The target was an addiction module antidote protein of the HigA family, from unclassified Betaproteobacteria.

Target sequence: MKSLRDPKRKPAHPGEVLREDVMPALGMTQGEFAKCLGVDRLSVSELLHGKRALSADVAVRIGRLTNLN

Starting nanobody sequence: QVQLVESGGGLVQAGGTLKLSCAASGSTSSISMMAWYRQAPGKQRELVASILGNGRTYYADSVKGRFTISKDNAENTLYLRMNSLKPEDTAVYYCKALTIEPPEAYQYWGQGTQVTVSS

Computed backbone of the complex, before any changes:
């Protein structure tokens, strides 16, 4: 078990956060999201439904969609 | 680690205006997005507005056209400008930040600031 070393932060499954917080602001469907990321729709569905692995490659691609500042 | 501190809440009459601030400190370069949530007494916490690092925004239907989310990246400060306030906007408003640090994600919350809108 990883306990929180910083008591103010809460670990979350990446899929939950993407589904609840990121996807509304992107304003796109899961299919559109998959196209933007260059991955298939099944991979997106598995990520958003709580699969464990958010790979570094996919995370970089998500960052490009969200961190253009 | 990211710390978030909200301010700007208070008591205001219906129709009034408030501007909330959320100062972020710590490892702020890793923040992927920020958001405002609110929780009224006896209700579940709900998303009010969010802003991505690329500037894209989302607003809940109940606040569209009245609230504006913005972020000052130089000051690492998130804002919520609230116009035409209604009694149903009464709630504790929370700032949220998200970091994605593969294979993990983390969410950070502020302590909240009370907004009370009287009729």
């Amino acid at each position: 078990m990883k306990s929180l070393r910083d008591p103010k932060r809460k670990p979350a499954h990446p899929g939950e956060v993407l589904r609840e917080d990121v996807m509304p602001a992107l304003g796109m469907t899961q299919g559109e999201f998959a196209k933007c990321l260059g991955v298939d729709r099944l991979s997106v569905s598995e990520l958003l439904h709580g699969k464990r692995a958010l790979s570094a490659d996919v995370a970089v691609r998500i960052g490009r969609l969200t961190n253009l500042n | 680690q990211v710390q978030l501190v909200e301010s700007g809440g208070g008591l205001v009459q219906a129709g009034g205006t408030l501007k909330l601030s959320c100062a972020a400190s710590g490892s702020t370069s890793s923040i992927s997005m920020m958001a405002w949530y609110r929780q009224a007494p006896g209700k579940q916490r709900e998303l009010v507005a969010s802003i991505l690092g690329n500037g894209r925004t989302y607003y809940a239907d109940s606040v569209k056209g009245r609230f504006t989310i913005s972020k000052d990246n130089a000051e690492n400060t998130l804002y919520l400008r609230m116009n035409s306030l209604k009694p149903e906007d009464t709630a504790v408003y929370y700032c949220k930040a998200l970091t994605i640090e593969p294979p993990e994600a983390y969410q950070y919350w502020g302590q909240g600031t009370q907004v009370t809108v009287s009729s």

Every structure and outcome here came from computational prediction, and none was measured at the bench.

The first variant carried Gln107→Phe in the binder's CDR3, and it was predicted to bind worse than the starting design. Gln107 had rested against target Lys10, their backbones joined by a hydrogen bond. Phenylalanine could in principle keep that bond, so its rigid ring may have been the difficulty, but no reliable pose emerged to confirm this. The starting design remained the current lead.

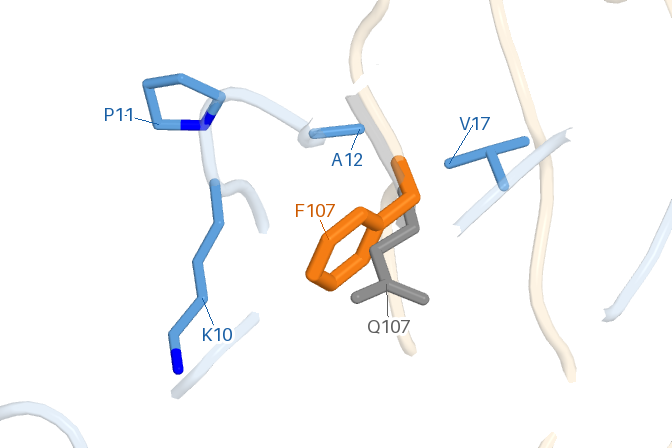
Gln107→Phe is shown with the old side chain in gray, the new one in orange, and target Lys10, Pro11, Ala12 and Val17 in blue. Here and below, any dashes link polar atoms that lie close in one sampled model; the discussion ignores those that don't recur across predictions.

With Arg56→Lys in CDR2, predicted binding was essentially unchanged. Arginine had hydrogen-bonded to the backbone of target Ala25 and Leu26 and leaned on Leu26, whereas lysine only grazed them. Those hydrogen bonds apparently added little, and the edit was not kept.

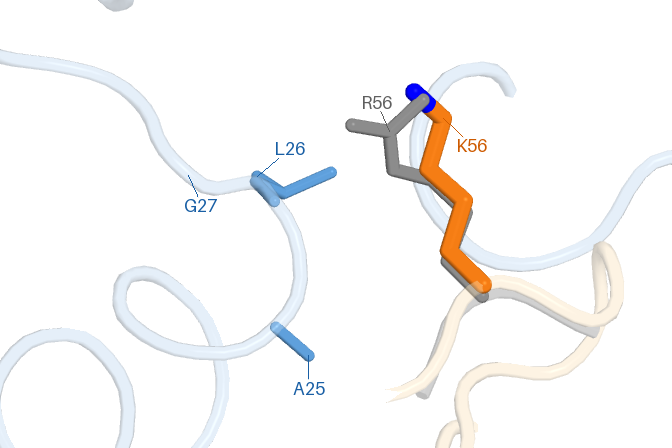
Arg56→Lys is shown beside target Ala25, Leu26 and Gly27.

The next variant paired Gly53→Asn in CDR2 with Tyr106→Val in CDR3, and predicted affinity rose. Asn53 kept glycine's backbone hydrogen bond with target Thr66, while also packing against target Asn67 and hydrogen-bonding to it. Val106 still touched target Arg9 but gave up tyrosine's contact with Pro11. Elsewhere, binder Asn54 gained hydrogen bonds to the backbone of target Thr66 and Leu68, and binder Gln107 reached target Val17. The richer polar network around CDR2 was a plausible cause, although neither edit was tested alone. Both went into the current lead.

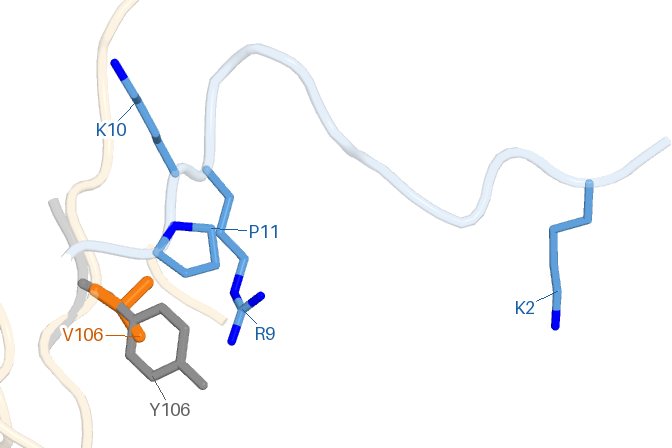
Tyr106→Val is shown with target Lys2, Arg9, Lys10 and Pro11.

Combining Tyr58→Ile in CDR2 with Val106→Asp in CDR3 made predicted binding far weaker. In the current lead, Tyr58 lay against target Pro24 and Ala25, and Val106 against target Arg9. An aspartate near an arginine might sound attractive, but a charge is costly to strip of water unless it meets its partner well. The variant could not be placed on the target with confidence, so the loss could not be traced to either edit. Both were dropped.

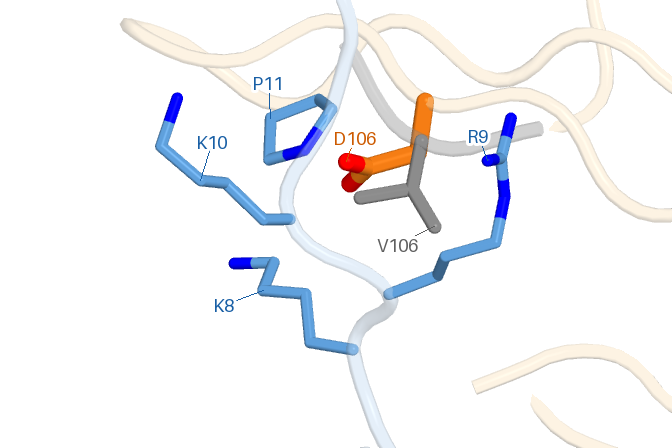
Val106→Asp is shown alongside target Lys8, Arg9, Lys10 and Pro11.

Ala105→Asn, in CDR3, was predicted to bind far worse. Alanine had made a backbone hydrogen bond with target Ala12 while sitting against target Pro14. No dependable pose was found for asparagine, but a larger, polar side chain probably suited this close, nonpolar spot poorly. The current lead kept its alanine.

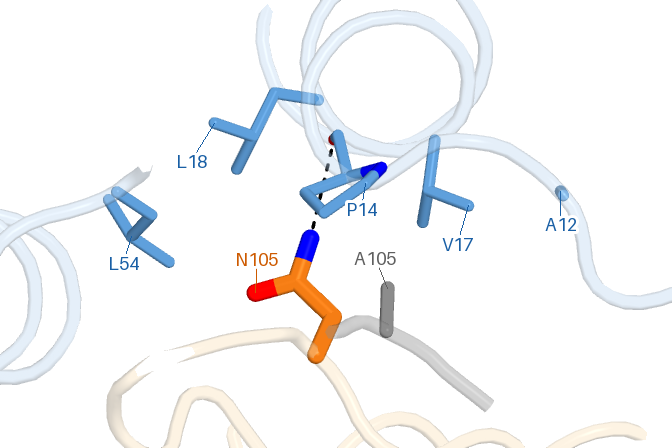
Ala105→Asn is shown among target Ala12, Pro14, Val17, Leu18 and Leu54.

Tyr58→Leu in CDR2 came together with Tyr108→His in CDR3, and predicted affinity stayed about level. Leu58 held on to target Pro24 but not Ala25, and His108 lay against target Arg9 without tyrosine's hydrogen bond. Binder Met33 picked up target Val22, while target Val17 traded its contact with binder Gln107 for one with binder Ala105. Neither tyrosine seemed essential, though the changes could have offset each other. The current lead stood.

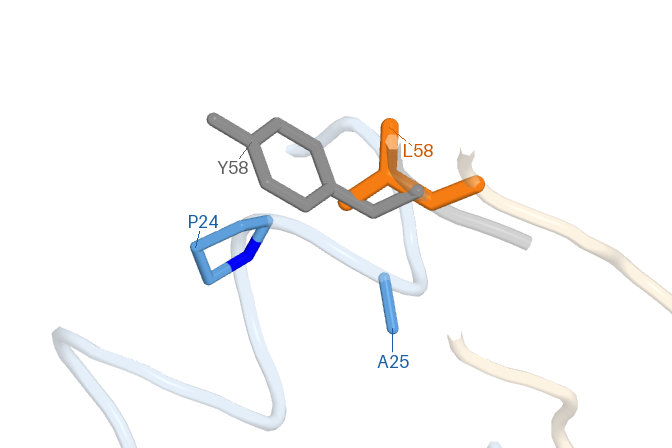
Tyr58→Leu is shown next to target Pro24 and Ala25.

When Leu52→Phe was tried in CDR2, predicted affinity fell sharply. Leucine had nestled among target Val22, Ala25, Leu26 and Thr66, a largely nonpolar patch formed by helical residues. Phenylalanine is hydrophobic too, but its broad, flat ring may not have fitted there. With no trustworthy pose for the variant, that remained an inference, and leucine stayed.

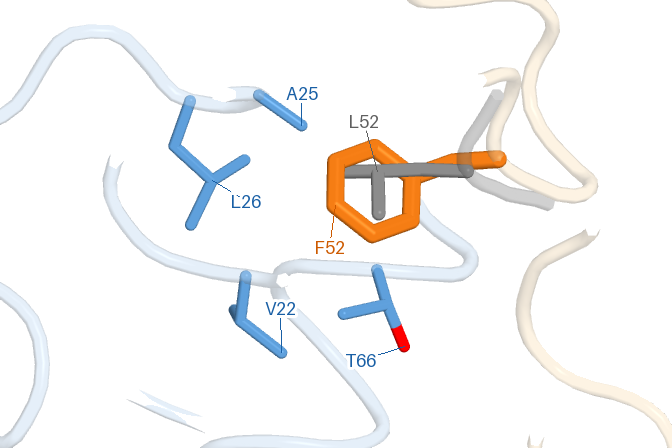
Leu52→Phe is shown among target Val22, Ala25, Leu26 and Thr66.

The CDR2 edit Arg56→Leu was predicted to bind about as well as the current lead. Leucine preserved the packing against target Leu26 but could not make arginine's hydrogen bonds to the target backbone at Ala25 and Leu26. As with lysine earlier, losing them cost little, perhaps because water could satisfy those groups equally well. Arginine was retained.

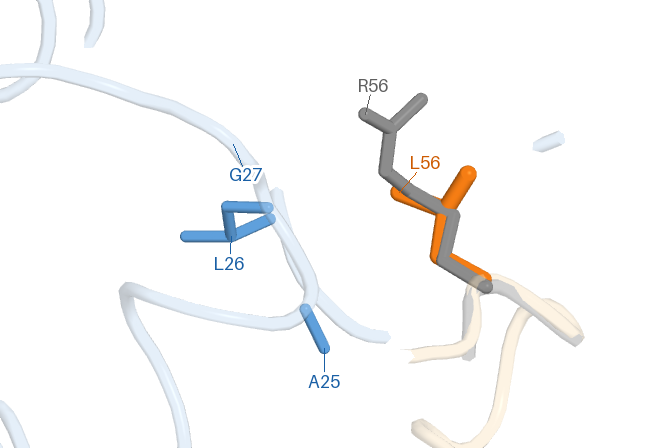
Arg56→Leu is shown beside target Ala25, Leu26 and Gly27.

A variant with both Pro102→Phe and Tyr108→Glu in CDR3 left predicted binding much the same. Proline had touched target Leu54, Ser55, Ala56 and Ala59, while phenylalanine reached Pro14, Leu18, Leu54, Ala59 and Ile62. Glu108 replaced tyrosine's hydrogen bond to target Arg9 with a salt bridge. The whole binder also shifted, bringing its Leu47, Leu98 and Ile100 against target Pro24, Asp21 and Val17, respectively. In exchange, binder Leu52 left target Leu26 and Thr66, and binder Asn53 lost its backbone bond to Thr66. Gains in one place seemed to be paid for in another, and neither edit was adopted.

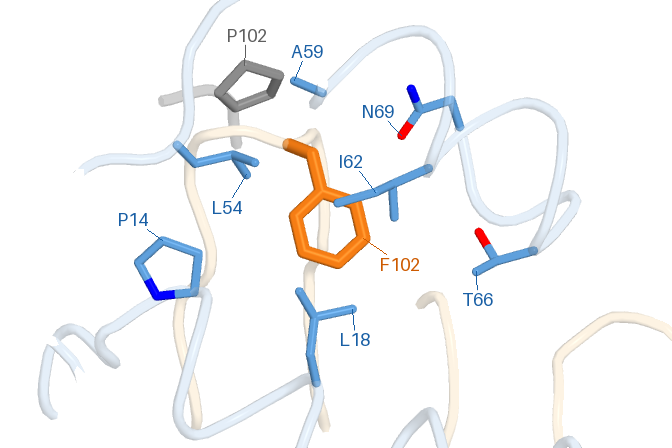
Pro102→Phe is shown with the old binder laid onto the new pose, near target Pro14, Leu18, Leu54, Ala59 and Ile62.

With Pro103→Lys in CDR3, the nanobody was predicted to bind more tightly. Direct contacts hardly explained it, since proline had only brushed target Pro14 and Leu54, and lysine only brushed Pro14. Next door, however, binder Glu104 gained a salt bridge with target Arg9. Binder Met33 and Ile100 also met target Val22 and Val17, respectively, while binder Pro102 let go of target Leu54. Removing proline's backbone constraint may have allowed the loop to settle more favorably. This variant became the current lead.

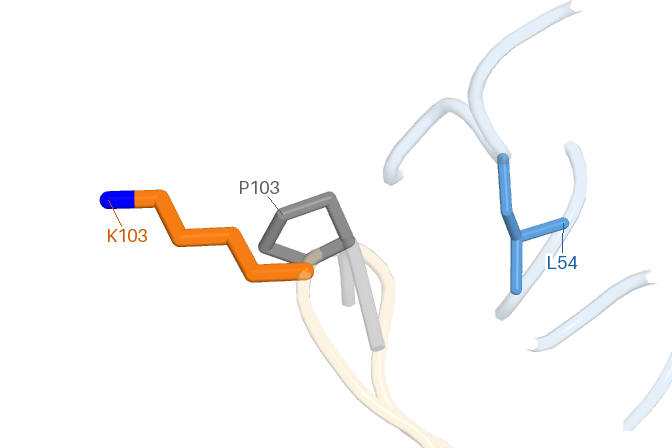
Pro103→Lys is shown with target Leu54.

Tyr58→Lys followed in CDR2, and predicted binding was stronger. The tyrosine ring had lain on target Pro24 and Ala25, yet lysine scarcely reached either, and the only new contact was between binder Met33 and target Ala25. Removing the ring may have let the neighboring surfaces close up, but the contacts gave no clear explanation. Lys58 was carried forward in the current lead.

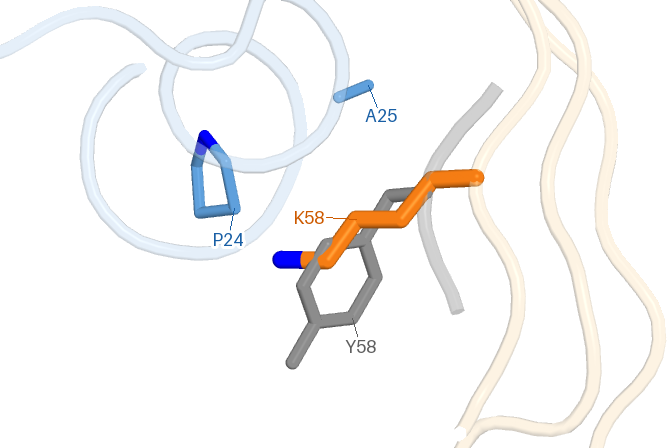
Tyr58→Lys is shown next to target Pro24 and Ala25.

After Leu98→Trp in CDR3, predicted affinity fell steeply. Like leucine, tryptophan packed against target Val17 and Asp21, and it even added a hydrogen bond to Asp21. But the binder's framework Tyr37 lost its own hydrogen bond to that aspartate, binder Arg56 lost its bond to the backbone of target Ala25, and binder Glu104 came away from target Pro11. The bulky indole appeared to win a local contact by disturbing its surroundings, and the edit was discarded.

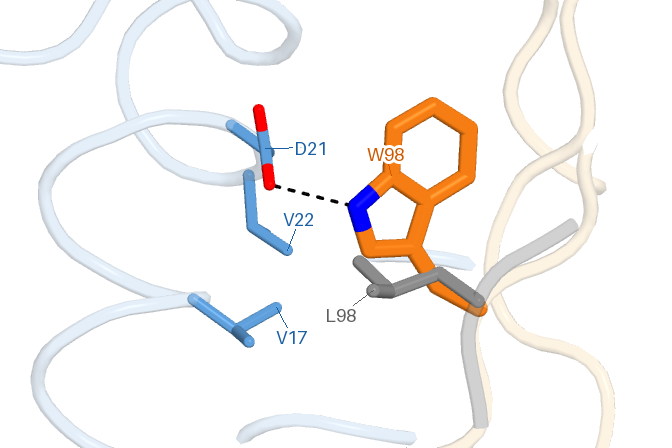
Leu98→Trp is shown against target Val17, Asp21 and Val22.

The variant bearing Leu52→Ser in CDR2 was predicted to bind much more weakly. Leucine had covered target Ala25 and Leu26 in the current lead, and the serine variant found no convincing pose. A small hydroxyl side chain would probably leave that nonpolar patch poorly covered. Taken with the phenylalanine result, this suggested a need for both hydrophobicity and a particular size. Leucine again stayed.

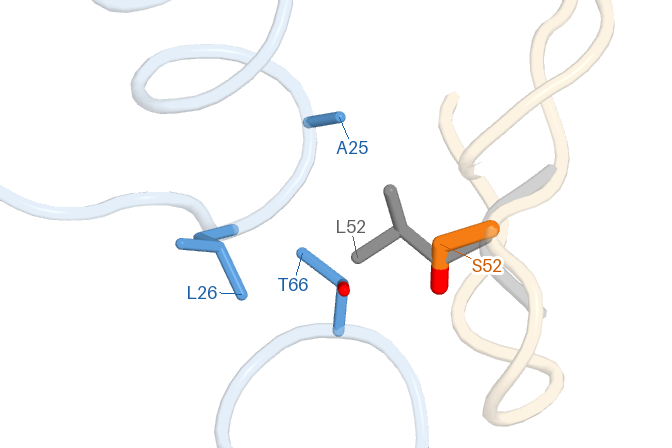
Leu52→Ser is shown with the variant laid onto the earlier design's pose, beside target Ala25, Leu26 and Thr66.

Glu104→Val, in CDR3, made predicted binding far weaker. Valine maintained the contact with target Pro11 but could not replace glutamate's salt bridge with target Arg9. No other contacts changed, which pointed to the charge pair as an important contributor and fitted its earlier appearance alongside Pro103→Lys. The current lead kept Glu104.

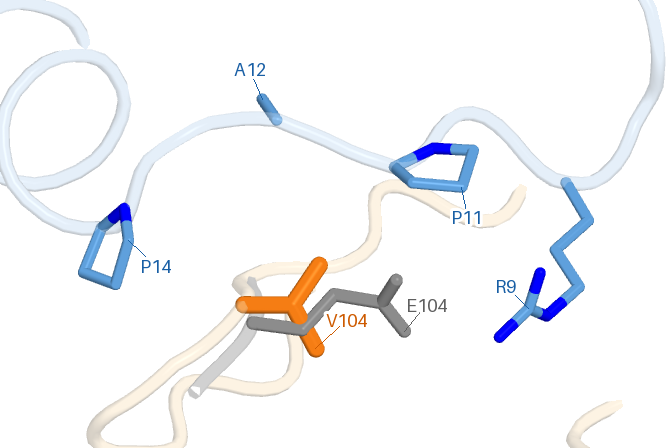
Glu104→Val is shown with target Arg9, Pro11, Ala12 and Pro14.

With Ala105→Ile in CDR3, the design was predicted to bind worse. Isoleucine kept alanine's contacts with target Pro14 and Val17 and extended to Leu18 and Leu54, but the backbone hydrogen bond with target Ala12 disappeared. Binder Ser32 gained target Thr66, and binder Ile100 gained target Ala59 and Ile62. Meanwhile, binder Met33 lost target Val22, and binder Asn53 and Asn54 lost bonds to the target backbone at Thr66 and Leu65, respectively. Extra packing apparently did not repay these losses. As with asparagine, a larger residue seemed unwelcome here, and alanine remained.

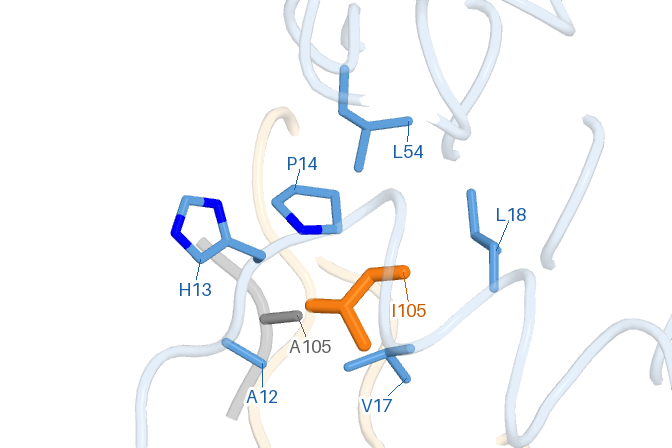
Ala105→Ile is shown among target Ala12, Pro14, Val17, Leu18 and Leu54.

For Ser32→Phe in CDR1, predicted affinity fell a long way. Serine had made only glancing contact with target Thr66, but that did not guarantee room for an aromatic ring. Crowding was one possible cause, though the variant's placement was too uncertain to tell. The edit was left out.

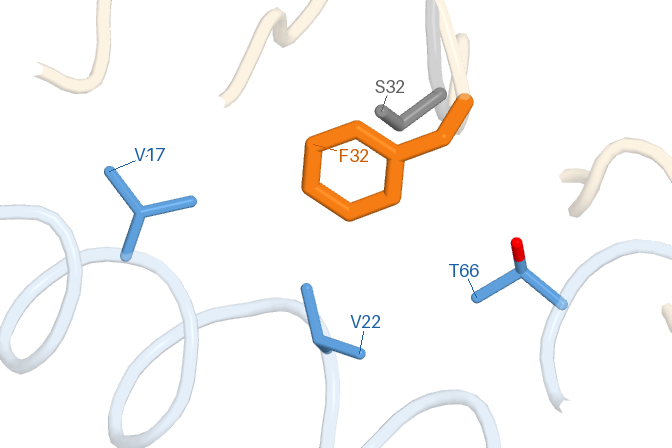
Ser32→Phe is shown with target Val17, Val22 and Thr66.

The best design overall was therefore the one carrying Gly53→Asn, Tyr58→Lys, Pro103→Lys and Tyr106→Val. It was predicted to bind far better than the starting nanobody, with moderate confidence in the modelled interface.

Final sequence: QVQLVESGGGLVQAGGTLKLSCAASGSTSSISMMAWYRQAPGKQRELVASILNNGRTKYADSVKGRFTISKDNAENTLYLRMNSLKPEDTAVYYCKALTIEPKEAVQYWGQGTQVTVSS

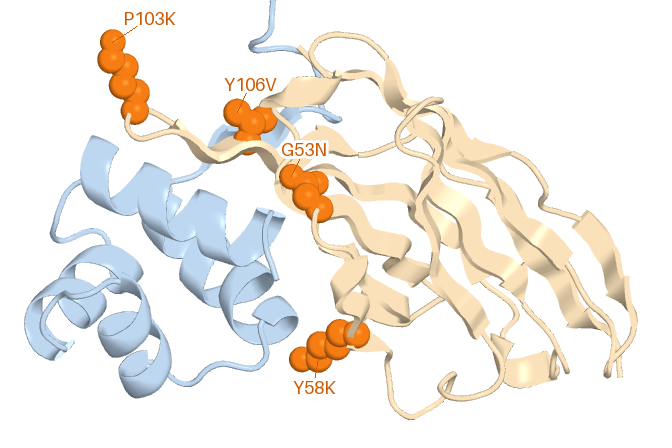
The whole final complex is shown with the target in pale blue, the binder in pale orange, and the side chains that differ from the start as orange spheres.

So what did this target want from a binder? The predictions favored a CDR3 running along the target's Lys8 to Ala12 stretch, held by backbone hydrogen bonds from binder Ala105, Gln107 and framework Trp109. Here they preferred a small side chain at binder position 105, glutamine over phenylalanine at 107, and an acidic residue at 104 to pair with target Arg9. Target Asp21 was met by a hydrogen bond from binder Tyr37 and a salt bridge from binder Lys96, though neither position was edited.

On the target's helices, the predictions favored medium-sized hydrophobic side chains, with binder Leu52 against target Ala25 and Leu26, and binder Leu98 against target Val17. Binder Asn53 and Asn54 supplied hydrogen bonds to the target's Leu65 to Leu68 segment, although the benefit of Asn53 was never separated from that of Val106. Lysine was preferred at binder positions 58 and 103 despite little direct contact, and position 56 tolerated both replacements tried.

The predictions argued against added bulk at binder positions 32, 52, 98 and 105, a small polar residue at 52, and removal of the charge at 104. New contacts brought no predicted gain when they came at the expense of the hydrogen bonds to target Ala12, Asp21 or Thr66.